Designing a minibinder against the peptidoglycan endopeptidase LytF

How can a helical protein grip a surface made mostly of loops? This site on LytF, from Bacillaceae, is rich in glycine, serine and lysine, so a binder must pay for stripping water from polar groups with few large hydrophobic side chains to pack against. All structures here are computed, and every verdict on binding comes from a prediction rather than a measurement.

Target: MFKSEDKIVDYTLNIMNNVKYQLNIYDEKSLTFTNAGSTYYIFKQHGVDLKTKVASQQAEKGVQVQKEKLQKGDLIFLKQSGGSKIKYATIYIGNNEYVYLSDSGSVVKESLDSNWSKSNFVTAKRVL

Starting binder, 71 residues: SLLEEQMKIFKSYSPAEQAVSLSSFFDIEVYYSKMFKNDKFKDPKVKKELKKRMKYLDKLIDLAEQHIASN

Computed backbone of the complex, before any changes:
Amino acid sequence: MFKSEDKIVDYTLNIMNNVKYQLNIYDEKSLTFTNAGSTYYIFKQHGVDLKTKVASQQAEKGVQVQKEKLQKGDLIFLKQSGGSKIKYATIYIGNNEYVYLSDSGSVVKESLDSNWSKSNFVTAKRVL
Amino acid sequence: SLLEEQMKIFKSYSPAEQAVSLSSFFDIEVYYSKMFKNDKFKDPKVKKELKKRMKYLDKLIDLAEQHIASN
């Protein structure tokens, strides 16, 4: 039996080539969202209501998780370099990697080992 | 309030203009965050003003992001 964490990650990876970024759109049929709209959608499909499509507000949900204790399906929240405001909501997919819908138009996979990730990690939350 | 007036202006923009504006709000937040952390800006009155501006941007960014994610 697969855990719900594995189901969310498998689902996310299965749809990632079909998810599109567009401002002012939340459309479950065309899989078109903003960044935090996509995390709202993905978790909604697995029975979790994040209550908001705003990344910094999603970061207030669930239970805080230490970076060393991340599990598949945990949310990771990052800021932009030099700032303090959370800008990105992302999903941990295991193997020290996460994915998110970028405003460049498509889903991006990134390593927590990258310099950018190390500099901009703000918090992680478990909502499952 | 000033926040309500600024959101009325933001909502009147095209989606492309809203993208640029939201990016600018984040860039200004970065600018204030760097100033707040800078040892050269240690005057308590300056630090207090920076905190006020950062709190305003925090609210503005949330409202702007909520708008673009809901419409």

The binder's second helix lies along the target's Gln80–Lys87 stretch. Its third helix reaches target Lys85, Lys53–Ser56 and Leu23–Asn24. Each variant is compared with the baseline, the best design so far, and its edits are kept only if it improves on it.

Q: Is E29R/K34R predicted to outperform the baseline?

A: No, it underperforms badly, and no reliable complex emerges. Binder Glu29 hydrogen-bonds to target Ser84 and the backbone of Ser84 and Lys85, while binder Lys34 only grazes target Gly82. Arginine at 29 probably cannot accept those bonds and brings positive charge near a lysine, though neither edit is tested alone.

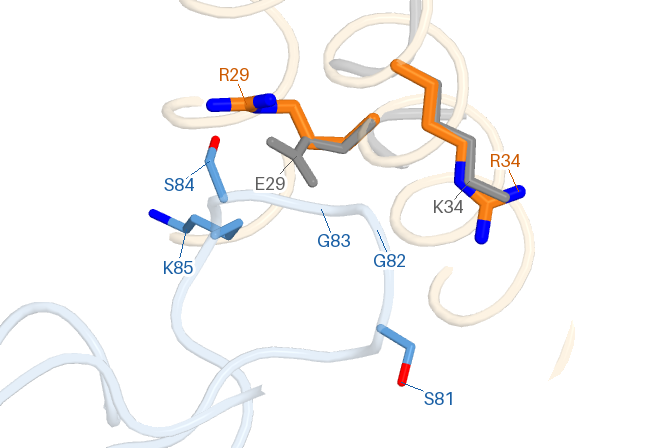
E29R/K34R overlaid on the baseline pose by target Ser81–Lys85, with old side chains gray, new ones orange and target residues blue. Here and below, any dashes link polar atoms that lie close in one sampled model; only those that persist from model to model count as bonds in the text.

Q: What happens to predicted affinity with V30G/K37N?

A: It falls. Binder Val30 rests against target Gln80, Gly82 and Gly83, whereas glycine merely brushes the two glycines. Position 37 loses its faint contact, and binder Glu29 and Ser33 each lose a hydrogen bond. Removing valine may loosen the helix against the loop.

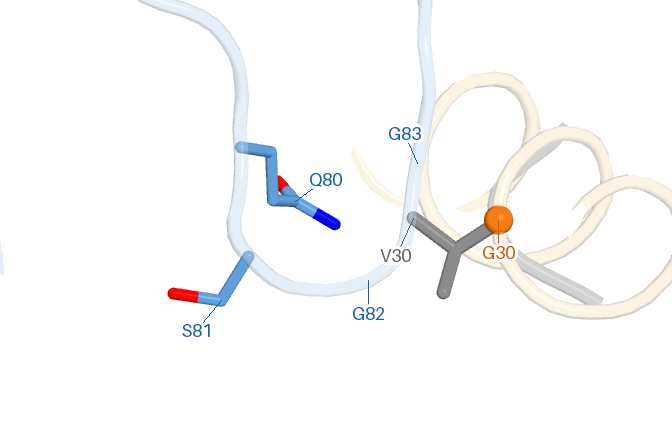
V30G beside target Gln80–Gly83.

Q: Is K34V/I68D expected to be beneficial, detrimental or neutral?

A: Strongly detrimental, with no dependable binding mode. Binder Ile68, on the third helix, packs against target Leu23 and Asn24 and shares a backbone hydrogen bond with Asn24. Putting a charge on that partly hydrophobic patch is a plausible cause, but replacing Lys34 may contribute.

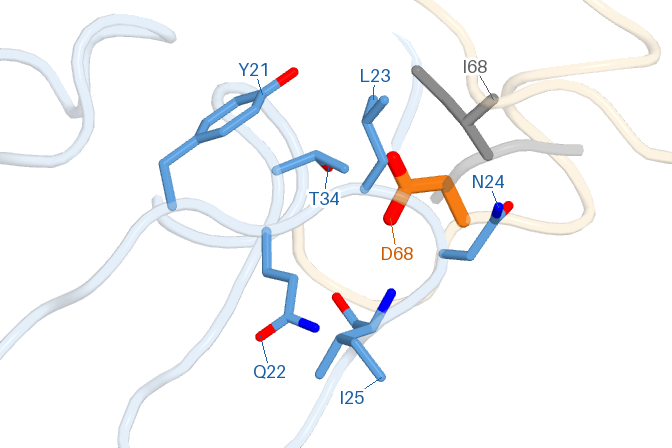
I68D overlaid on the baseline pose near target Leu23, Asn24 and Thr34.

Q: What is the expected binding outcome of Q66H?

A: Likely comparable to the baseline. Binder Gln66 leans on target Val54, and histidine keeps only a light touch, suggesting that this contact contributes little.

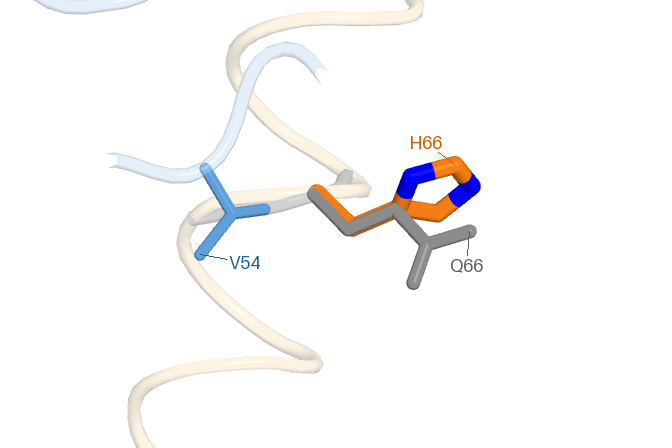
Q66H beside target Val54.

Q: Is E29D predicted to harm or help the complex?

A: It helps, and becomes the baseline. Binder Asp29 keeps the hydrogen bonds to target Ser84 and the Ser84 and Lys85 backbone, giving up only packing on Ser84. The contacts show no gain, but a shorter side chain may hold the same carboxylate in place with less loss of freedom.

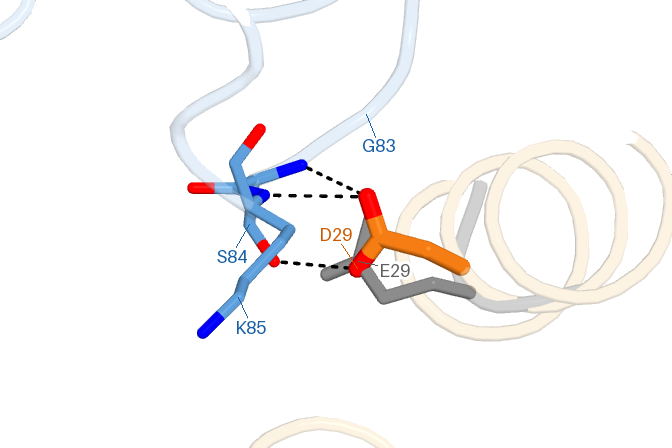
E29D beside target Gly83, Ser84 and Lys85.

Q: Does K34L/K37R beat the baseline in predicted binding?

A: No, it does far worse, and the binder finds no convincing placement. Both binder lysines only skim target Gly82, so their contacts do not explain so large a loss.

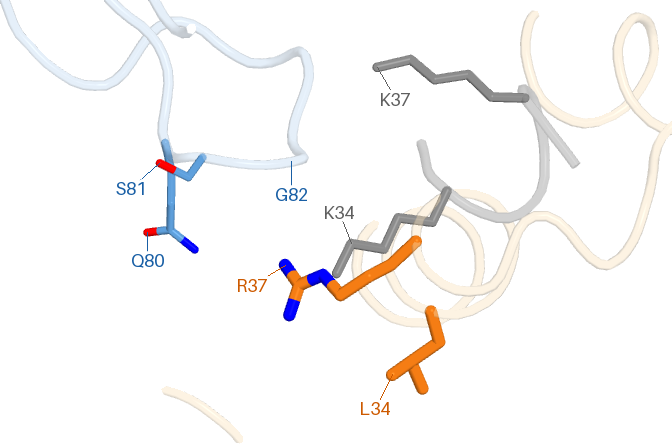
K34L/K37R overlaid on the baseline pose near target Gln80–Gly82.

Q: How does modelled affinity respond to Q18M/F26Q?

A: It falls sharply, leaving no trustworthy complex. On the binder's second helix, Gln18 hydrogen-bonds to target Asn24, and Phe26 lies against target Lys85 and Lys87. Methionine lacks the amide, and glutamine lacks a ring to cover the lysines' hydrocarbon stems. Either loss could matter.

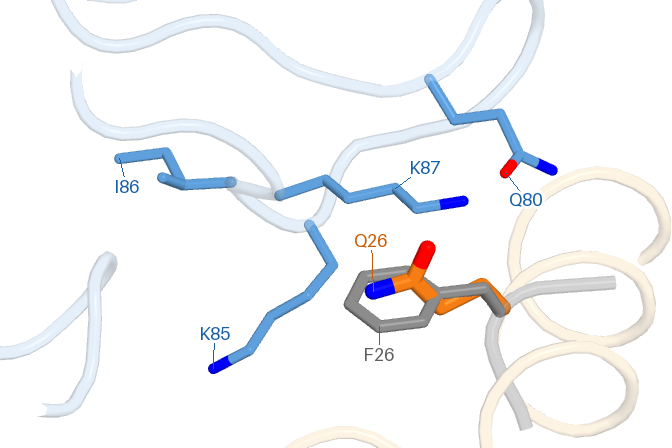
F26Q overlaid on the baseline pose by target Gln80, Lys85 and Lys87.

Q: Which label fits the prediction for D27R/V30I: beneficial, detrimental or neutral?

A: Detrimental. Binder Ile30 keeps valine's contacts with target Gln80, Gly82 and Gly83, while Arg27 loses a marginal touch on Gln80. Binder Glu65 also loses its hydrogen bond to the target's Ala55 backbone. Extra bulk or positive charge may shift the binder.

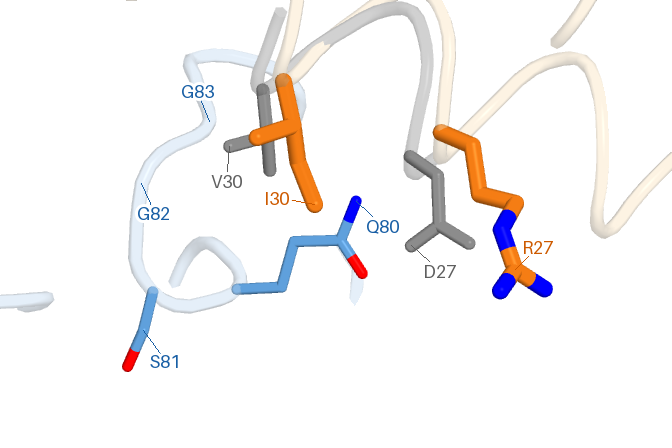
D27R/V30I beside target Gln80–Gly83.

Q: How is Q18H/V30I expected to bind relative to the baseline?

A: Likely much impaired. Binder His18 does not reproduce glutamine's hydrogen bond to target Asn24, and Ile30 touches target Gln80 and Gly82 but no longer Gly83. Both variants with isoleucine here lose ground, which casts suspicion on it without isolating it.

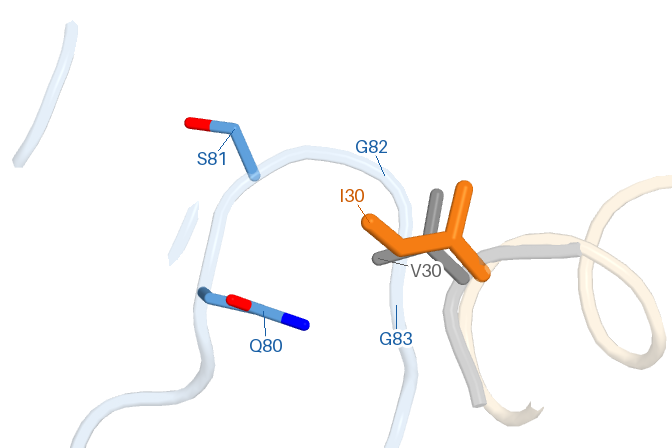
V30I beside target Gln80–Gly83.

Q: Is A69L harmful or helpful to the modelled complex?

A: Very harmful. Near the end of the binder's third helix, leucine meets target Thr34 and Lys53 just as alanine does, but the interface shifts. Binder Gln18 loses its bond to target Asn24, Val30 leaves target Gly83, and Asp62 leaves target Val54. Binder Ile68 gains packing on Asn24, but Lys37 nears the like-charged target Lys79. In this background, the larger side chain seems to displace the binder.

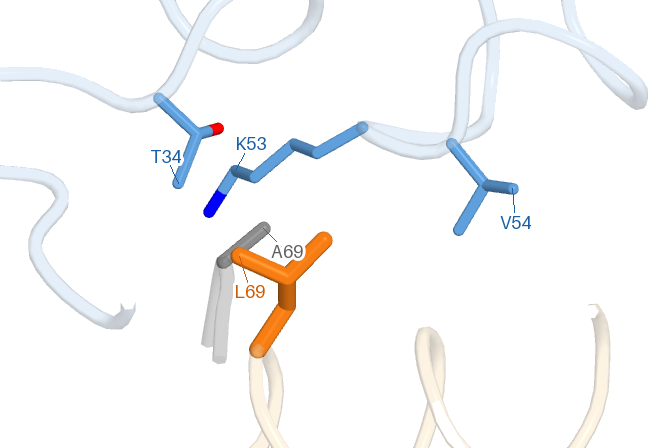
A69L beside target Thr34, Lys53 and Val54.

Q: Is D27L predicted to outperform the baseline?

A: No, performance is on par. Aspartate and leucine at this binder position both just graze target Gln80, so the negative charge appears dispensable.

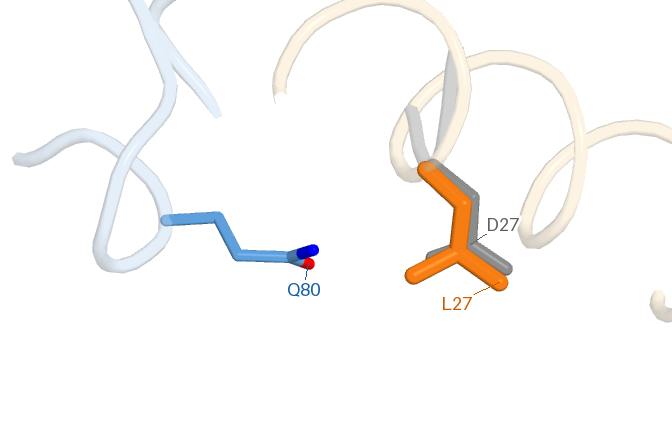
D27L beside target Gln80.

Q: What happens to predicted affinity with S33T/I68L?

A: It rises, and both edits enter the baseline. Binder Thr33 keeps serine's hydrogen bonds to target Ser84 and its backbone, and extends its packing from Gly83 to Gly82, plausibly through the added methyl. Binder Leu68 retains target Leu23 and the backbone bond to Asn24 but leaves Thr34. The gain belongs to the pair, and comes despite lost hydrogen bonds from binder Gln18, Asp29 and Glu65 to target Asn24, the Ser84 side chain and Ala55, respectively.

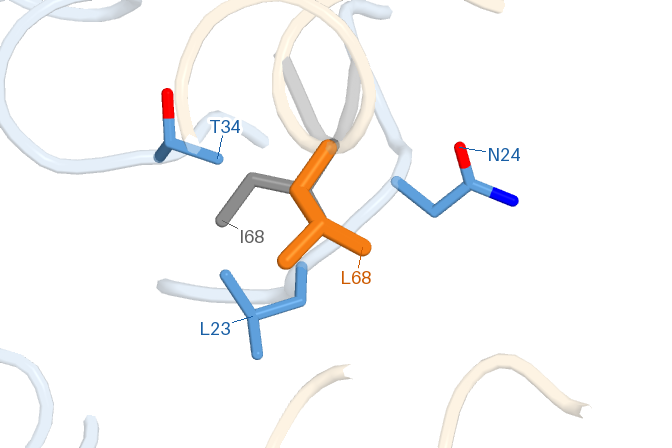
I68L beside target Leu23, Asn24 and Thr34.

Q: Is T33L expected to be beneficial, detrimental or neutral?

A: Severely detrimental, with no credible docking. Leucine lacks the hydroxyl with which binder Thr33 bonds to target Ser84, and is probably too bulky so close to target Gly82 and Gly83.

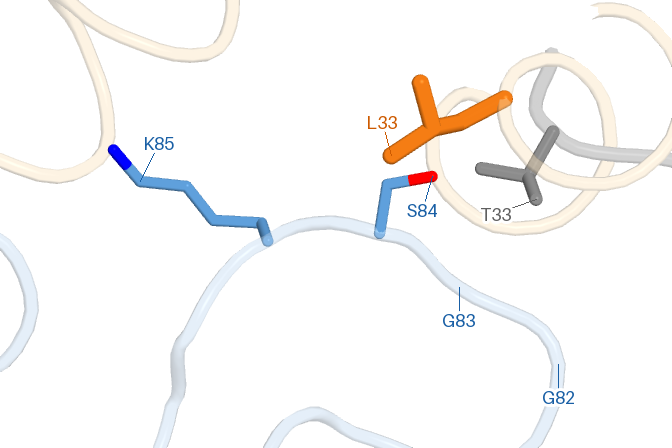
T33L overlaid on the baseline pose by target Gly82–Lys85.

Q: What is the expected binding outcome of V30A/K34S?

A: Likely far below the baseline. Binder Ala30 reaches target Gly82 but not Gly83, and Ser34 makes no lasting contact. A new hydrogen bond from binder Asp27 to target Gln80 does not compensate. Thinner packing may contribute, although every variant that replaces Lys34 also fares badly.

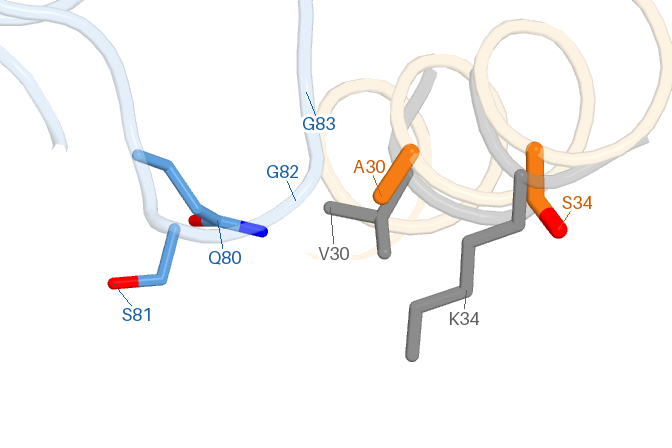
V30A/K34S beside target Gln80–Gly83.

Q: Is D29T predicted to harm or help the complex?

A: It harms it greatly. Binder Thr29 loses aspartate's hydrogen bonds to the target's Ser84 and Lys85 backbone and hardly reaches Lys85. Binder Thr33 loses its bond to the Ser84 backbone too. A carboxylate seems to anchor this loop in a way that a lone hydroxyl cannot.

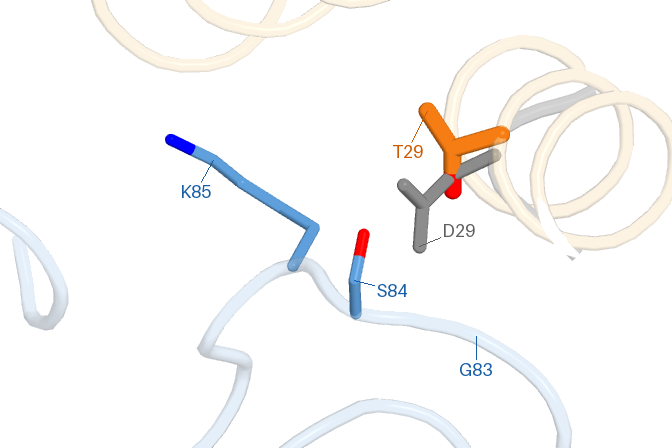
D29T beside target Gly83, Ser84 and Lys85.

Q: Does F26W/A69L beat the baseline in predicted binding?

A: Yes, and both edits are carried forward. Binder Trp26 still covers target Lys85 and Lys87, and adds packing and a backbone hydrogen bond with Gln80. Binder Leu69 touches target Asn24 as well as Lys53. Binder Asp29 gains target Gly83 and a hydrogen bond to Gln80, and Gln66 bonds to target Gln57, while binder Asp58, Glu65 and Leu68 lose some packing.

The broader ring may seat the helix better, but tryptophan is never tested alone. A69L by itself was very harmful earlier, so either Trp26 outweighs it or the altered background, now including Thr33 and Leu68, accommodates it.

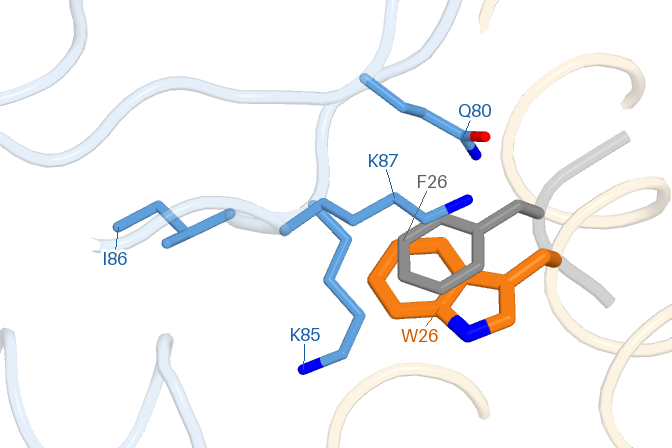
F26W beside target Gln80, Lys85 and Lys87.

Q: How does modelled affinity respond to D27A/N38S?

A: It holds steady. Neither binder position 27, on the second helix, nor 38, in the following loop, has a persistent target contact before or after.

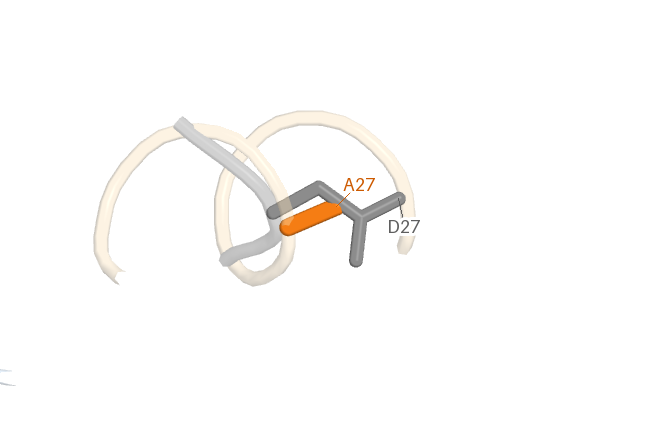
D27A, with no target residue near enough to draw.

Q: Which label fits the prediction for N38S alone: beneficial, detrimental or neutral?

A: Neutral. One small polar side chain replaces another in a binder loop that makes no steady contact at this position.

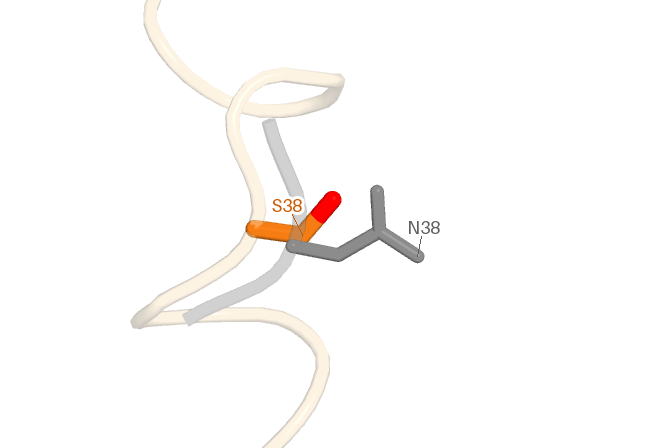
N38S, with no target residue near enough to draw.

The best design carries F26W/E29D/S33T/I68L/A69L. It is predicted to bind far better than the start, and its interface is modelled with confidence.

Final binder: SLLEEQMKIFKSYSPAEQAVSLSSFWDIDVYYTKMFKNDKFKDPKVKKELKKRMKYLDKLIDLAEQHLLSN

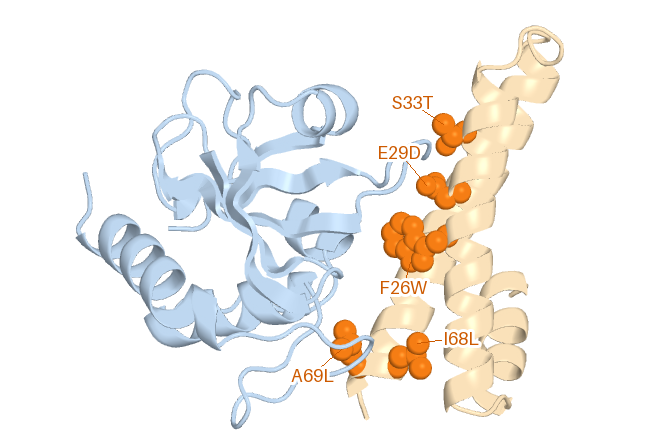
The final complex, with the target pale blue, the binder pale orange and side chains that differ from the start as orange spheres.

The predictions favor a binder that closely fits the target's Gln80–Lys87 stretch. They favor an aromatic ring at binder position 26 over the lysine stems, a short carboxylate at 29 for the loop backbone, valine at 30 against the glycines, and a small hydroxyl side chain at 33 for target Ser84. On the third helix, binder Asp58 and Asp62 form salt bridges with target Lys85 and Ile61 packs against it, though none of these is varied. Binder position 68 appears to suit a hydrophobic side chain near target Asn24, while leucine at 69 depends on its context.

The predictions disfavor threonine at binder position 29, leucine at 33 and, from paired edits only, arginine at 29, glutamine at 26, aspartate at 68, resizing Val30, and replacing Gln18, Lys34 or Lys37. Binder positions 27, 38 and 66 tolerate some substitution with no expected gain.